Scientist: The target is a DUF934 domain-containing protein, with this sequence: MSVIVTDAGFGPDTHSPDPRSGEAVTMPSDTAPEALDAALGAEMVVIDFPSSADGRGFTLARLLRLRGYRGRLRARGHVIADQYAMARRAGFDEVEIDDALAARQPEDQWRLRADWQAHDYQARLRG

The starting minibinder is: GEMTEEEEFEYLLELTIKYLMKYYGYSRKQAEFKAYFAIFREELTLEDLDESFTKEEQERIVNQ

Modelled complex:
């Protein structure tokens, strides 16, 4: 089973893309940037994260938003609570994690990072 | 700015990848994994990386 993380905390995955109309696109973290244009019309894009050490999915999300993608964007898999703010700033609307990760990092750890705009770690490090 | 935001991000990404390879000894693949983390956490901008490389170094980095 999976848990959806938003700024509001944990919730169920009630958003199968528009009843599996084929309007959702799922892509791995090693997707070539050239392939992103085909996804710009999708109502939902899911980017799989095979490891929390793999930052390429954030790059893909940022490129999608810069190319004008306005649909729903989900990071799925090995995204940890410390990365929630990064995912939001990259352009993800939500993060999907499995029950094992949710048990290891309960909702409150994620909610502490839900203030991604007010505690701008990037701005503090930049000066 | 003359570059679009997308072009600037792509250039910043490539410079960051090369920076990680040059100064941390990472392979290109390792640097690709780490590049967005470096940008996000260090808040590296194009201007910051330009100051880290001469124009000749930047051209070599981009043209490899």
């Amino acid at each position: 089973m999976s848990v959806i993380v938003t700024d509001a905390g944990f919730g169920p995955d009630t958003h199968s893309p528009d009843p599996r109309s084929g309007e959702a696109v799922t892509m791995p973290s090693d997707t070539a940037p050239e392939a992103l244009d085909a996804a710009l019309g999708a109502e939902m894009v899911v980017i799989d994260f095979p490891s929390s050490a793999d930052g390429r999915g954030f790059t893909l999300a940022r490129l999608l938003r810069l190319r004008g993608y306005r649909g729903r964007l989900r990071a799925r898999g090995h995204v940890i609570a410390d990365q929630y703010a990064m995912a939001r700033r990259a352009g993800f609307d939500e993060v999907e994690i499995d029950d094992a990760l949710a048990a290891r990092q309960p909702e409150d750890q994620w909610r502490l990072r839900a203030d991604w705009q007010a505690h701008d770690y990037q701005a503090r490090l930049r000066g | 700015g003359e570059m679009t935001e997308e072009e600037e991000f792509e250039y910043l990404l490539e410079l960051t990848i090369k920076y990680l390879m040059k100064y941390y000894g990472y392979s290109r693949k390792q640097a690709e994994f780490k590049a967005y983390f470096a940008i996000f956490r260090e808040e590296l901008t194009l201007e910051d990386l330009d100051e880290s490389f001469t124009k000749e170094e930047q051209e070599r980095i981009v043209n490899q």

All structures and binding effects here are computed, not measured.

What happens in the first round, with E5→I + E43→V in the binder?

Colleague: It is predicted to bind more weakly than the start, which remains the running best. In the first helix, I5 rests against target L66, which E5 only grazed. In a loop, V43 gives up faint contacts with target Y121 and R124. These small differences don't clearly explain the loss.

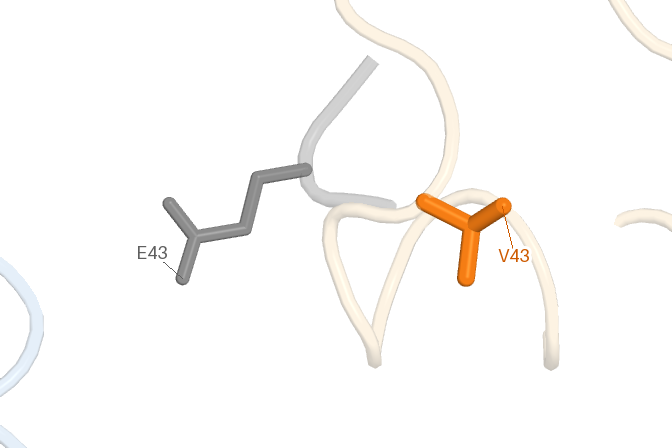
E43→V, with the old binder laid onto the new pose, the old side chain gray and the new orange; target residues, blue in close-ups, are too distant to appear. Each close-up shows one of several predicted models, with close polar atoms joined by dashes; the discussion ignores those that don't recur across predictions.

Scientist: What about Y36→H + F40→I + R41→V, in the second helix?

Colleague: That is predicted to destabilize the complex greatly. Y36 lay against target F58, M86 and A90, and F40 against A85, M86 and R89, while R41 brushed M86. The variant cannot be placed reliably, but replacing large aromatics on this mostly nonpolar patch is a plausible cause.

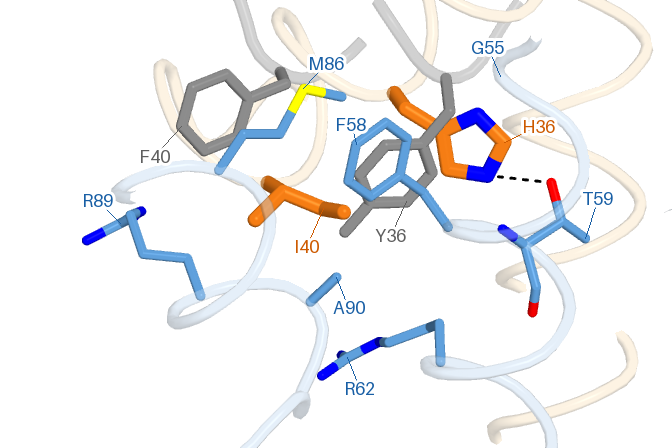
Y36→H + F40→I, with target residues including F58, M86, R89 and A90.

Scientist: And F9→L + E42→R + E43→Q?

Colleague: Those changes are expected to hurt badly. F9, in the first helix, sat against target T59, R62, L63 and L66, whereas both glutamates made little or no contact. Losing the ring may be responsible, though the charge also changes and the new binding arrangement is uncertain.

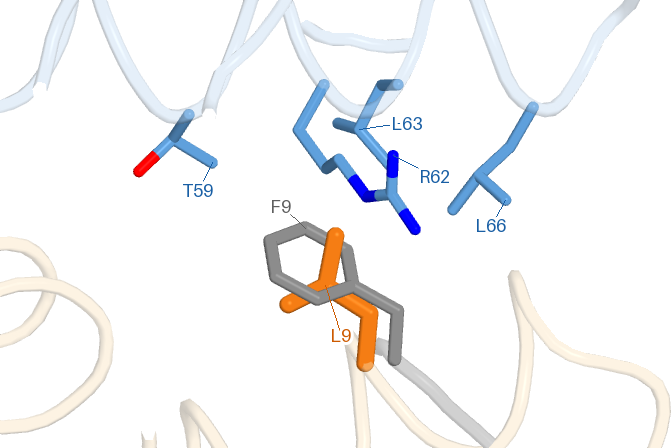
F9→L, with target T59, R62, L63 and L66.

Scientist: How does F40→Y + E43→G fare?

Colleague: It is predicted to bind far more weakly, with no dependable pose to inspect. Tyrosine adds a hydroxyl where F40 met target A85, M86 and R89, and glycine may loosen the binder's loop. Either could be costly.

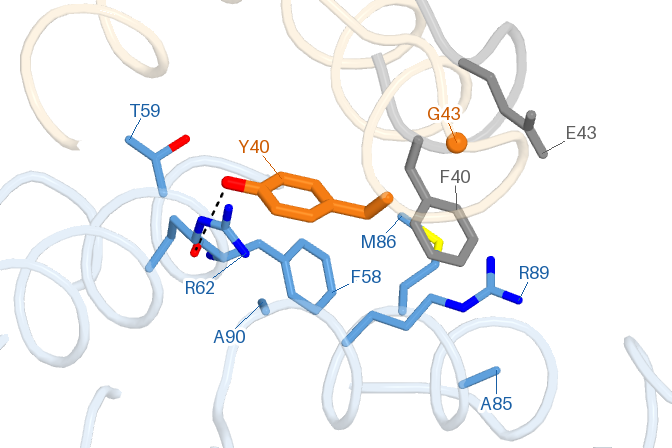
F40→Y + E43→G, with target residues including F58, A85, M86 and R89.

Scientist: What does F37→D + R41→Y do?

Colleague: The pair is predicted to be harmful. F37, in the second helix, covered target A53, D54, G55, F58 and M86; aspartate only skims M86. The binder shifts, Y41 makes a backbone hydrogen bond with target R89, and binder F33 reaches target A53. Apparently these gains can't offset trading a ring for a short, charged group.

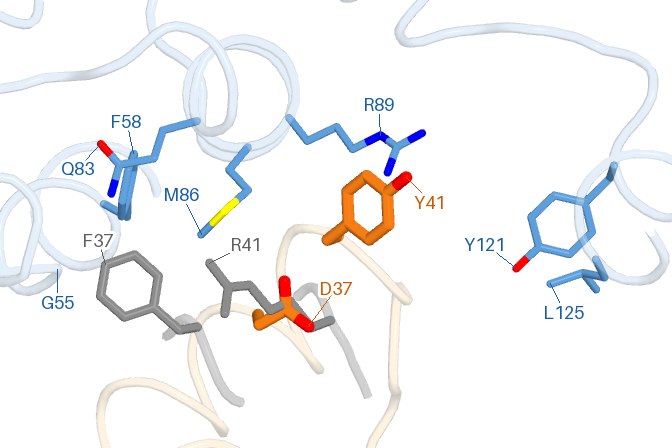
F37→D + R41→Y, with target residues including G55, F58, M86 and R89.

Scientist: What about L13→A + Y36→A?

Colleague: This variant is predicted to bind more tightly and becomes the running best. A13 loses a marginal contact with target T59. A36 sits against target G55 and F58, giving up M86 and A90. Meanwhile binder F37 gains target Q83, and binder F40 gains target F58 and R62. A smaller residue at 36 may let the neighboring rings settle in, although neither change is tested alone.

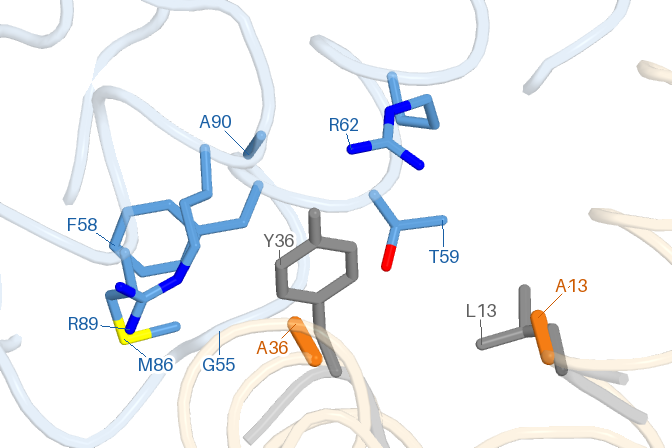
L13→A + Y36→A, with target residues including G55, F58, T59 and M86.

Scientist: And L49→F, in the third helix?

Colleague: It is predicted to stabilize the complex, so it is carried forward. L49 had no consistent partner, while F49 reaches target L125. The pose shifts, and a salt bridge between binder E43 and target R124 disappears. The added hydrophobic contact may outweigh that loss.

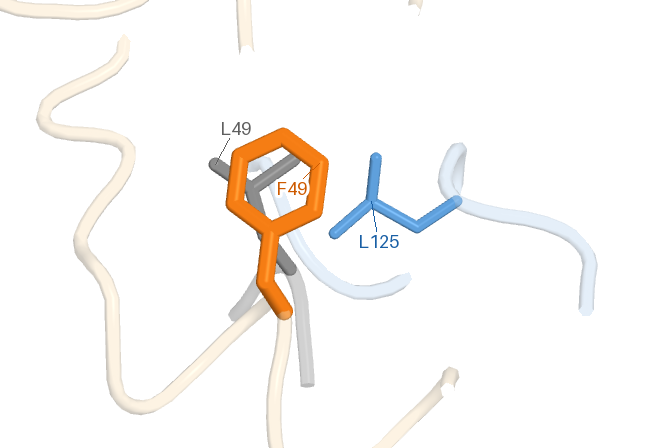
L49→F and target L125, with the old binder laid onto the new pose.

Scientist: What comes of F37→M?

Colleague: That is expected to hurt. The ring touched target A53, D54, G55, F58, Q83 and M86, but methionine retains only M86, and binder F40 stops packing against target R89. Being hydrophobic seems insufficient here: a flexible chain doesn't cover what a flat ring does.

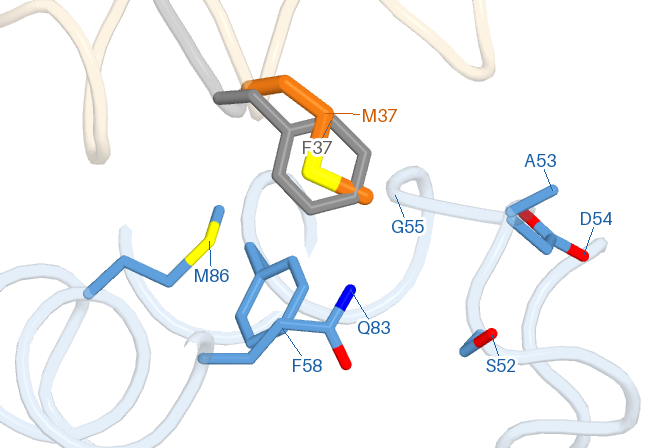
F37→M, with target residues including A53, G55, F58, Q83 and M86.

Scientist: How about F9→W + R41→H?

Colleague: The design is predicted to bind much more weakly. W9 still meets target T59, R62, L63 and L66, and H41 still meets M86, so the contacts don't explain it. Tryptophan's bulk is one possibility, but the histidine can't be excluded.

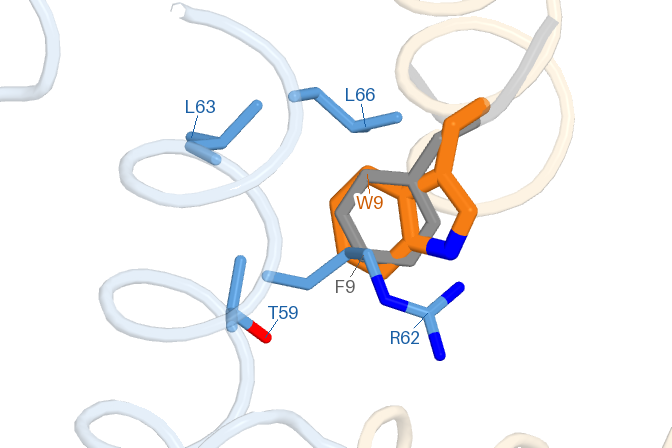
F9→W, with target T59, R62, L63 and L66.

Scientist: And F9→S + Y24→P, both in the first helix?

Colleague: Together they are predicted to be very harmful, leaving no trustworthy pose. Serine is probably too small and polar to replace the ring against target L63 and L66. Y24 had no stable target contact, but proline lacks a backbone amide hydrogen and could disrupt the helix.

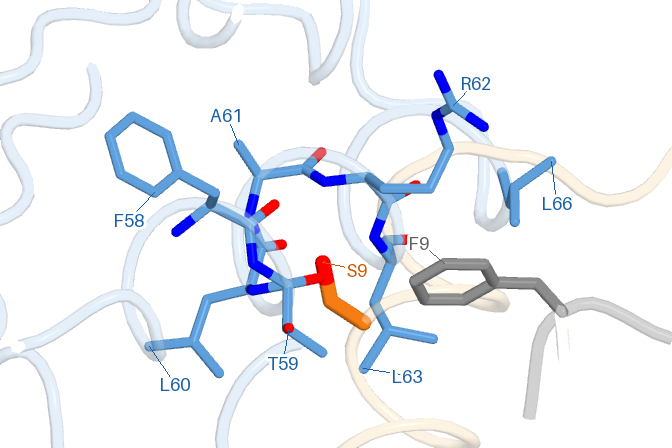
F9→S laid onto the earlier design's pose, with target residues including T59, R62, L63 and L66.

Scientist: What happens with E6→S + A36→S?

Colleague: They are predicted to destabilize the complex severely. In the first helix, E6's salt bridge to target R67 becomes a hydrogen bond. S36 keeps alanine's contacts and adds hydrogen bonds to target T59 and the G55 backbone, while binder F33 gains target A53. Burying a hydroxyl means stripping away its water, a cost the new bonds may not repay. The lost charge pair could also contribute.

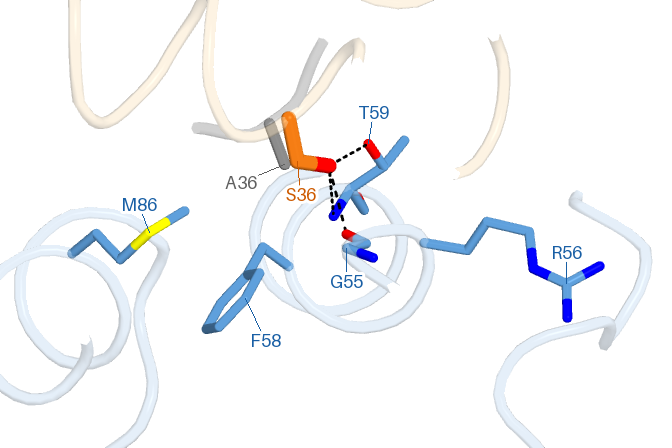
A36→S, with target G55, R56, F58, T59 and M86.

Scientist: What about F37→Y + E43→G + Q58→M in the binder?

Colleague: That combination is expected to hurt greatly. Y37 hydrogen-bonds to target Q83 and the S52 backbone, but of phenylalanine's broad packing only M86 remains. G43 loses a contact with target A118, and binder position 58, in the fourth helix, stays off the interface. The hydroxyl may draw the ring out of place, though glycine could share the blame.

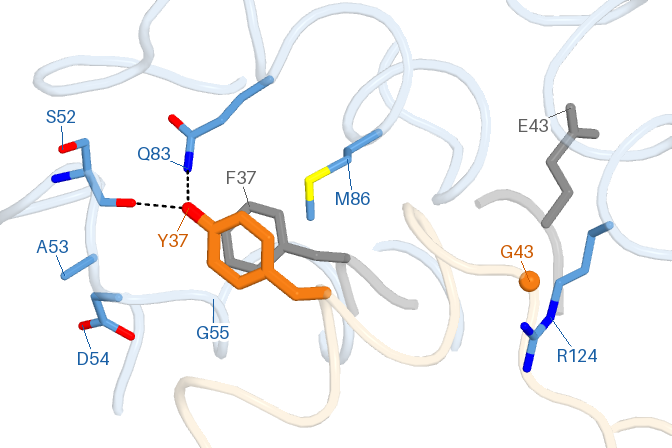
F37→Y + E43→G, with target residues including S52, Q83 and M86.

Scientist: How does E10→L + A13→L + Y24→R turn out?

Colleague: It is predicted to bind more tightly, making it the running best. Along the first helix, L10 keeps the contact with target L63 but forfeits a salt bridge to R67, the restored L13 grazes target T59, and R24 has no regular partner. Binder E6 gains target L63, while binder F40 loses packing against target R89. Leucine may suit the nonpolar L63 better than glutamate does, but the credit belongs to the set.

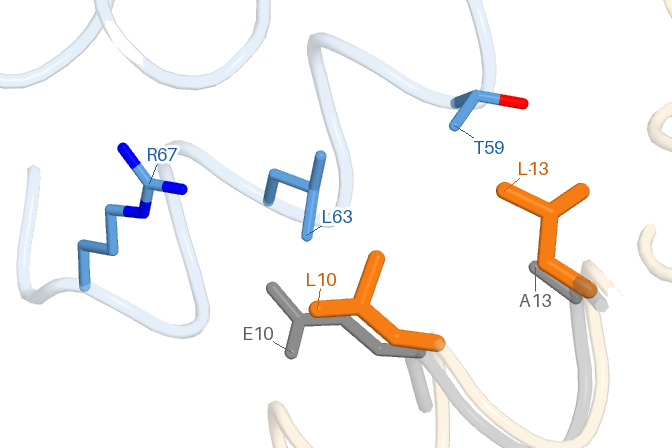
E10→L + A13→L, with target T59, L63 and R67.

Scientist: And F33→V, in the second helix?

Colleague: This one is predicted to bind more weakly. Valine preserves the contacts with target D54 and R56 and the backbone-to-backbone hydrogen bond with G55, but misses A53. Packing is also lost between binder E6 and target R67, and between binder F37 and target Q83. A short, beta-branched side chain may seat this helix less well.

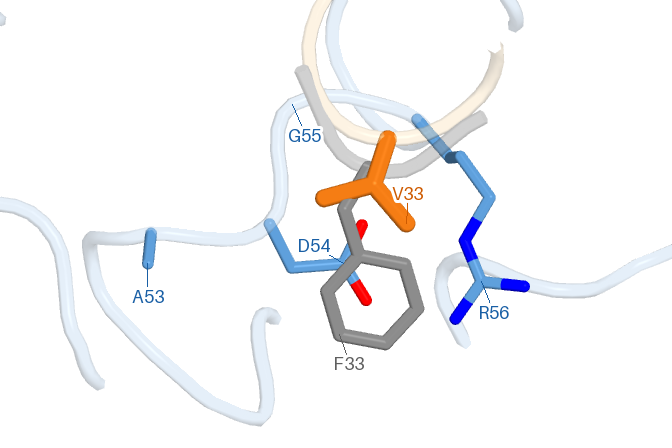
F33→V, with target A53, D54, G55 and R56.

Scientist: What does E6→Y + L10→Y + A36→T do?

Colleague: It is predicted to be strongly harmful. Y6 keeps glutamate's packing but replaces the salt bridge to target R67 with a hydrogen bond. Y10 touches target P33 as well as L63. T36 hydrogen-bonds to the target's G55 backbone and trades F58 for T59. Binder E5 gains target L66, and binder F37 loses target Q83. As with the serines, a hydroxyl at 36 accompanies a lost charge at 6, so their effects can't be separated.

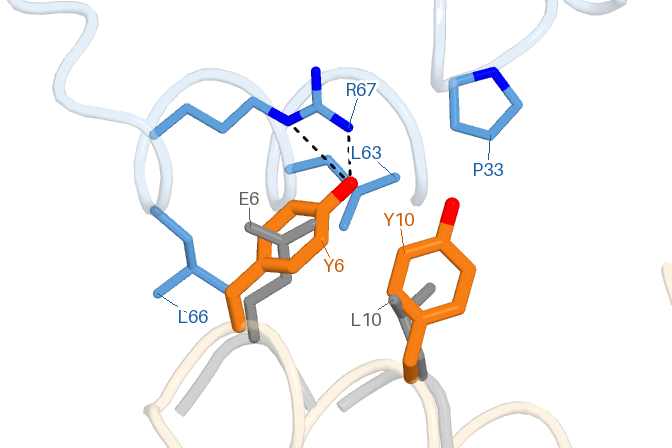
E6→Y + L10→Y, with target P33, L63, L66 and R67.

Scientist: What about A36→Y + F37→Y?

Colleague: The pair is predicted to destabilize the complex markedly. Y36 keeps target G55 but loses F58, and Y37 holds only M86. Binder E6 loses packing against target L66 and R67, and binder F33 against target D54, although binder E5 gains L66. The added bulk probably keeps the second helix from fitting closely.

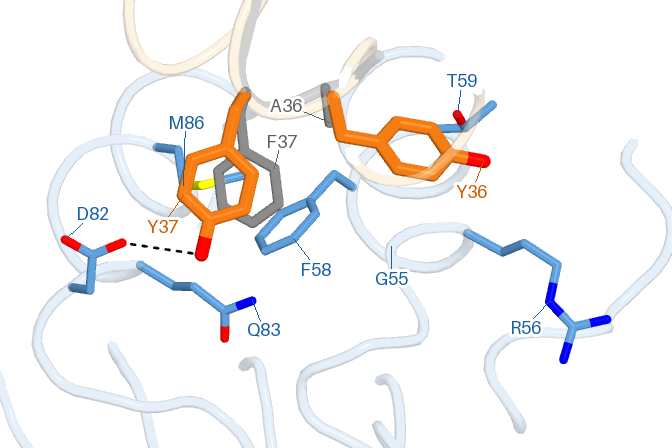
A36→Y + F37→Y, with the old binder laid onto the new pose and target residues including G55, F58, Q83 and M86.

Scientist: And E32→Q?

Colleague: It is predicted to be harmless but no help, so it isn't kept. Either residue at this second-helix position only brushes target R56, suggesting the charge matters little.

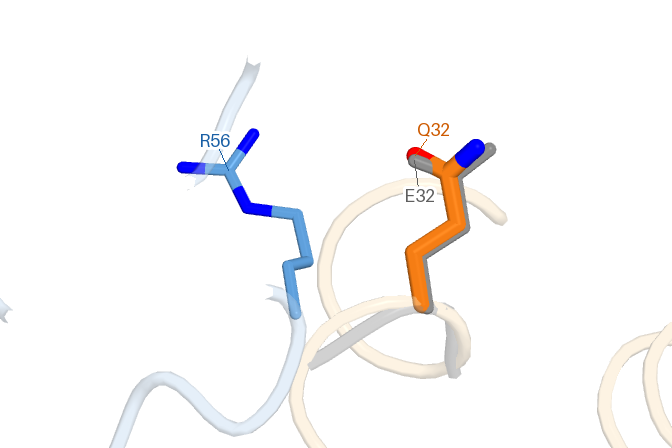
E32→Q, with target R56.

Scientist: How does E6→T + F33→Q + E43→Y fare?

Colleague: Binding is predicted to be about unchanged, and the running best stands. T6 loses the salt bridge to target R67 and merely skims L66. Q33 loses target A53 but keeps D54, R56 and the G55 backbone bond. Y43, already placed against target R89 as glutamate, adds hydrogen bonds to R89 and the Q117 backbone and contacts H119. Binder L13 also settles against target T59. Gains and losses may cancel.

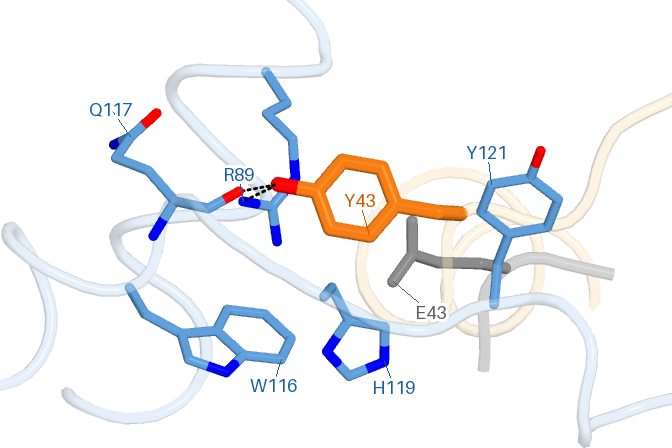
E43→Y, with target R89, W116, Q117, H119 and Y121.

Scientist: Which design is best overall?

Colleague: The one from round thirteen, which is predicted to bind far more tightly than the start. It carries E10→L + Y24→R + Y36→A + L49→F, with position 13 back to leucine: GEMTEEEEFLYLLELTIKYLMKYRGYSRKQAEFKAAFAIFREELTLEDFDESFTKEEQERIVNQ

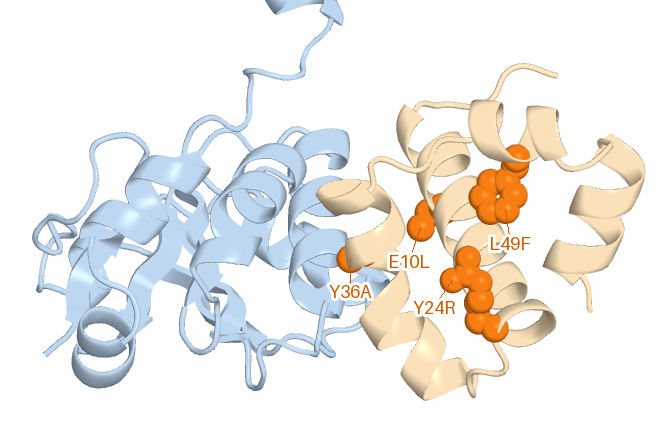
The whole final complex, with the target pale blue, the binder pale orange and side chains that differ from the start as orange spheres.

Scientist: So what does this target want from a binder?

Colleague: The predictions favor phenylalanines at the heart of the interface: binder F9 against target T59, R62, L63 and L66; F37 spanning the target's A53 to G55, F58, Q83 and M86; and F40 against target F58, R62, M86 and A90. The case is cleanest for F37, since F9 and F40 are only replaced alongside other changes. Binder position 36 appears to need something small and nonpolar, like alanine, against target G55 and F58.

Around that core, they favor binder F49 reaching target L125, and F33 beside the target's G55 backbone. Leucine at 10 and glutamate at 6 suit target L63 and R67 respectively, although E6 and F33 can be replaced without predicted loss when Y43 comes too.

They argue against methionine at 37 and valine at 33. With less certainty, because the changes come in groups, they also disfavor resizing F9, replacing F40, adding polar groups at 37, bulk or hydroxyls at 36, glycine at 43 and proline in the first helix. Extra hydrogen bonds are not expected to make up for disturbed packing in the core.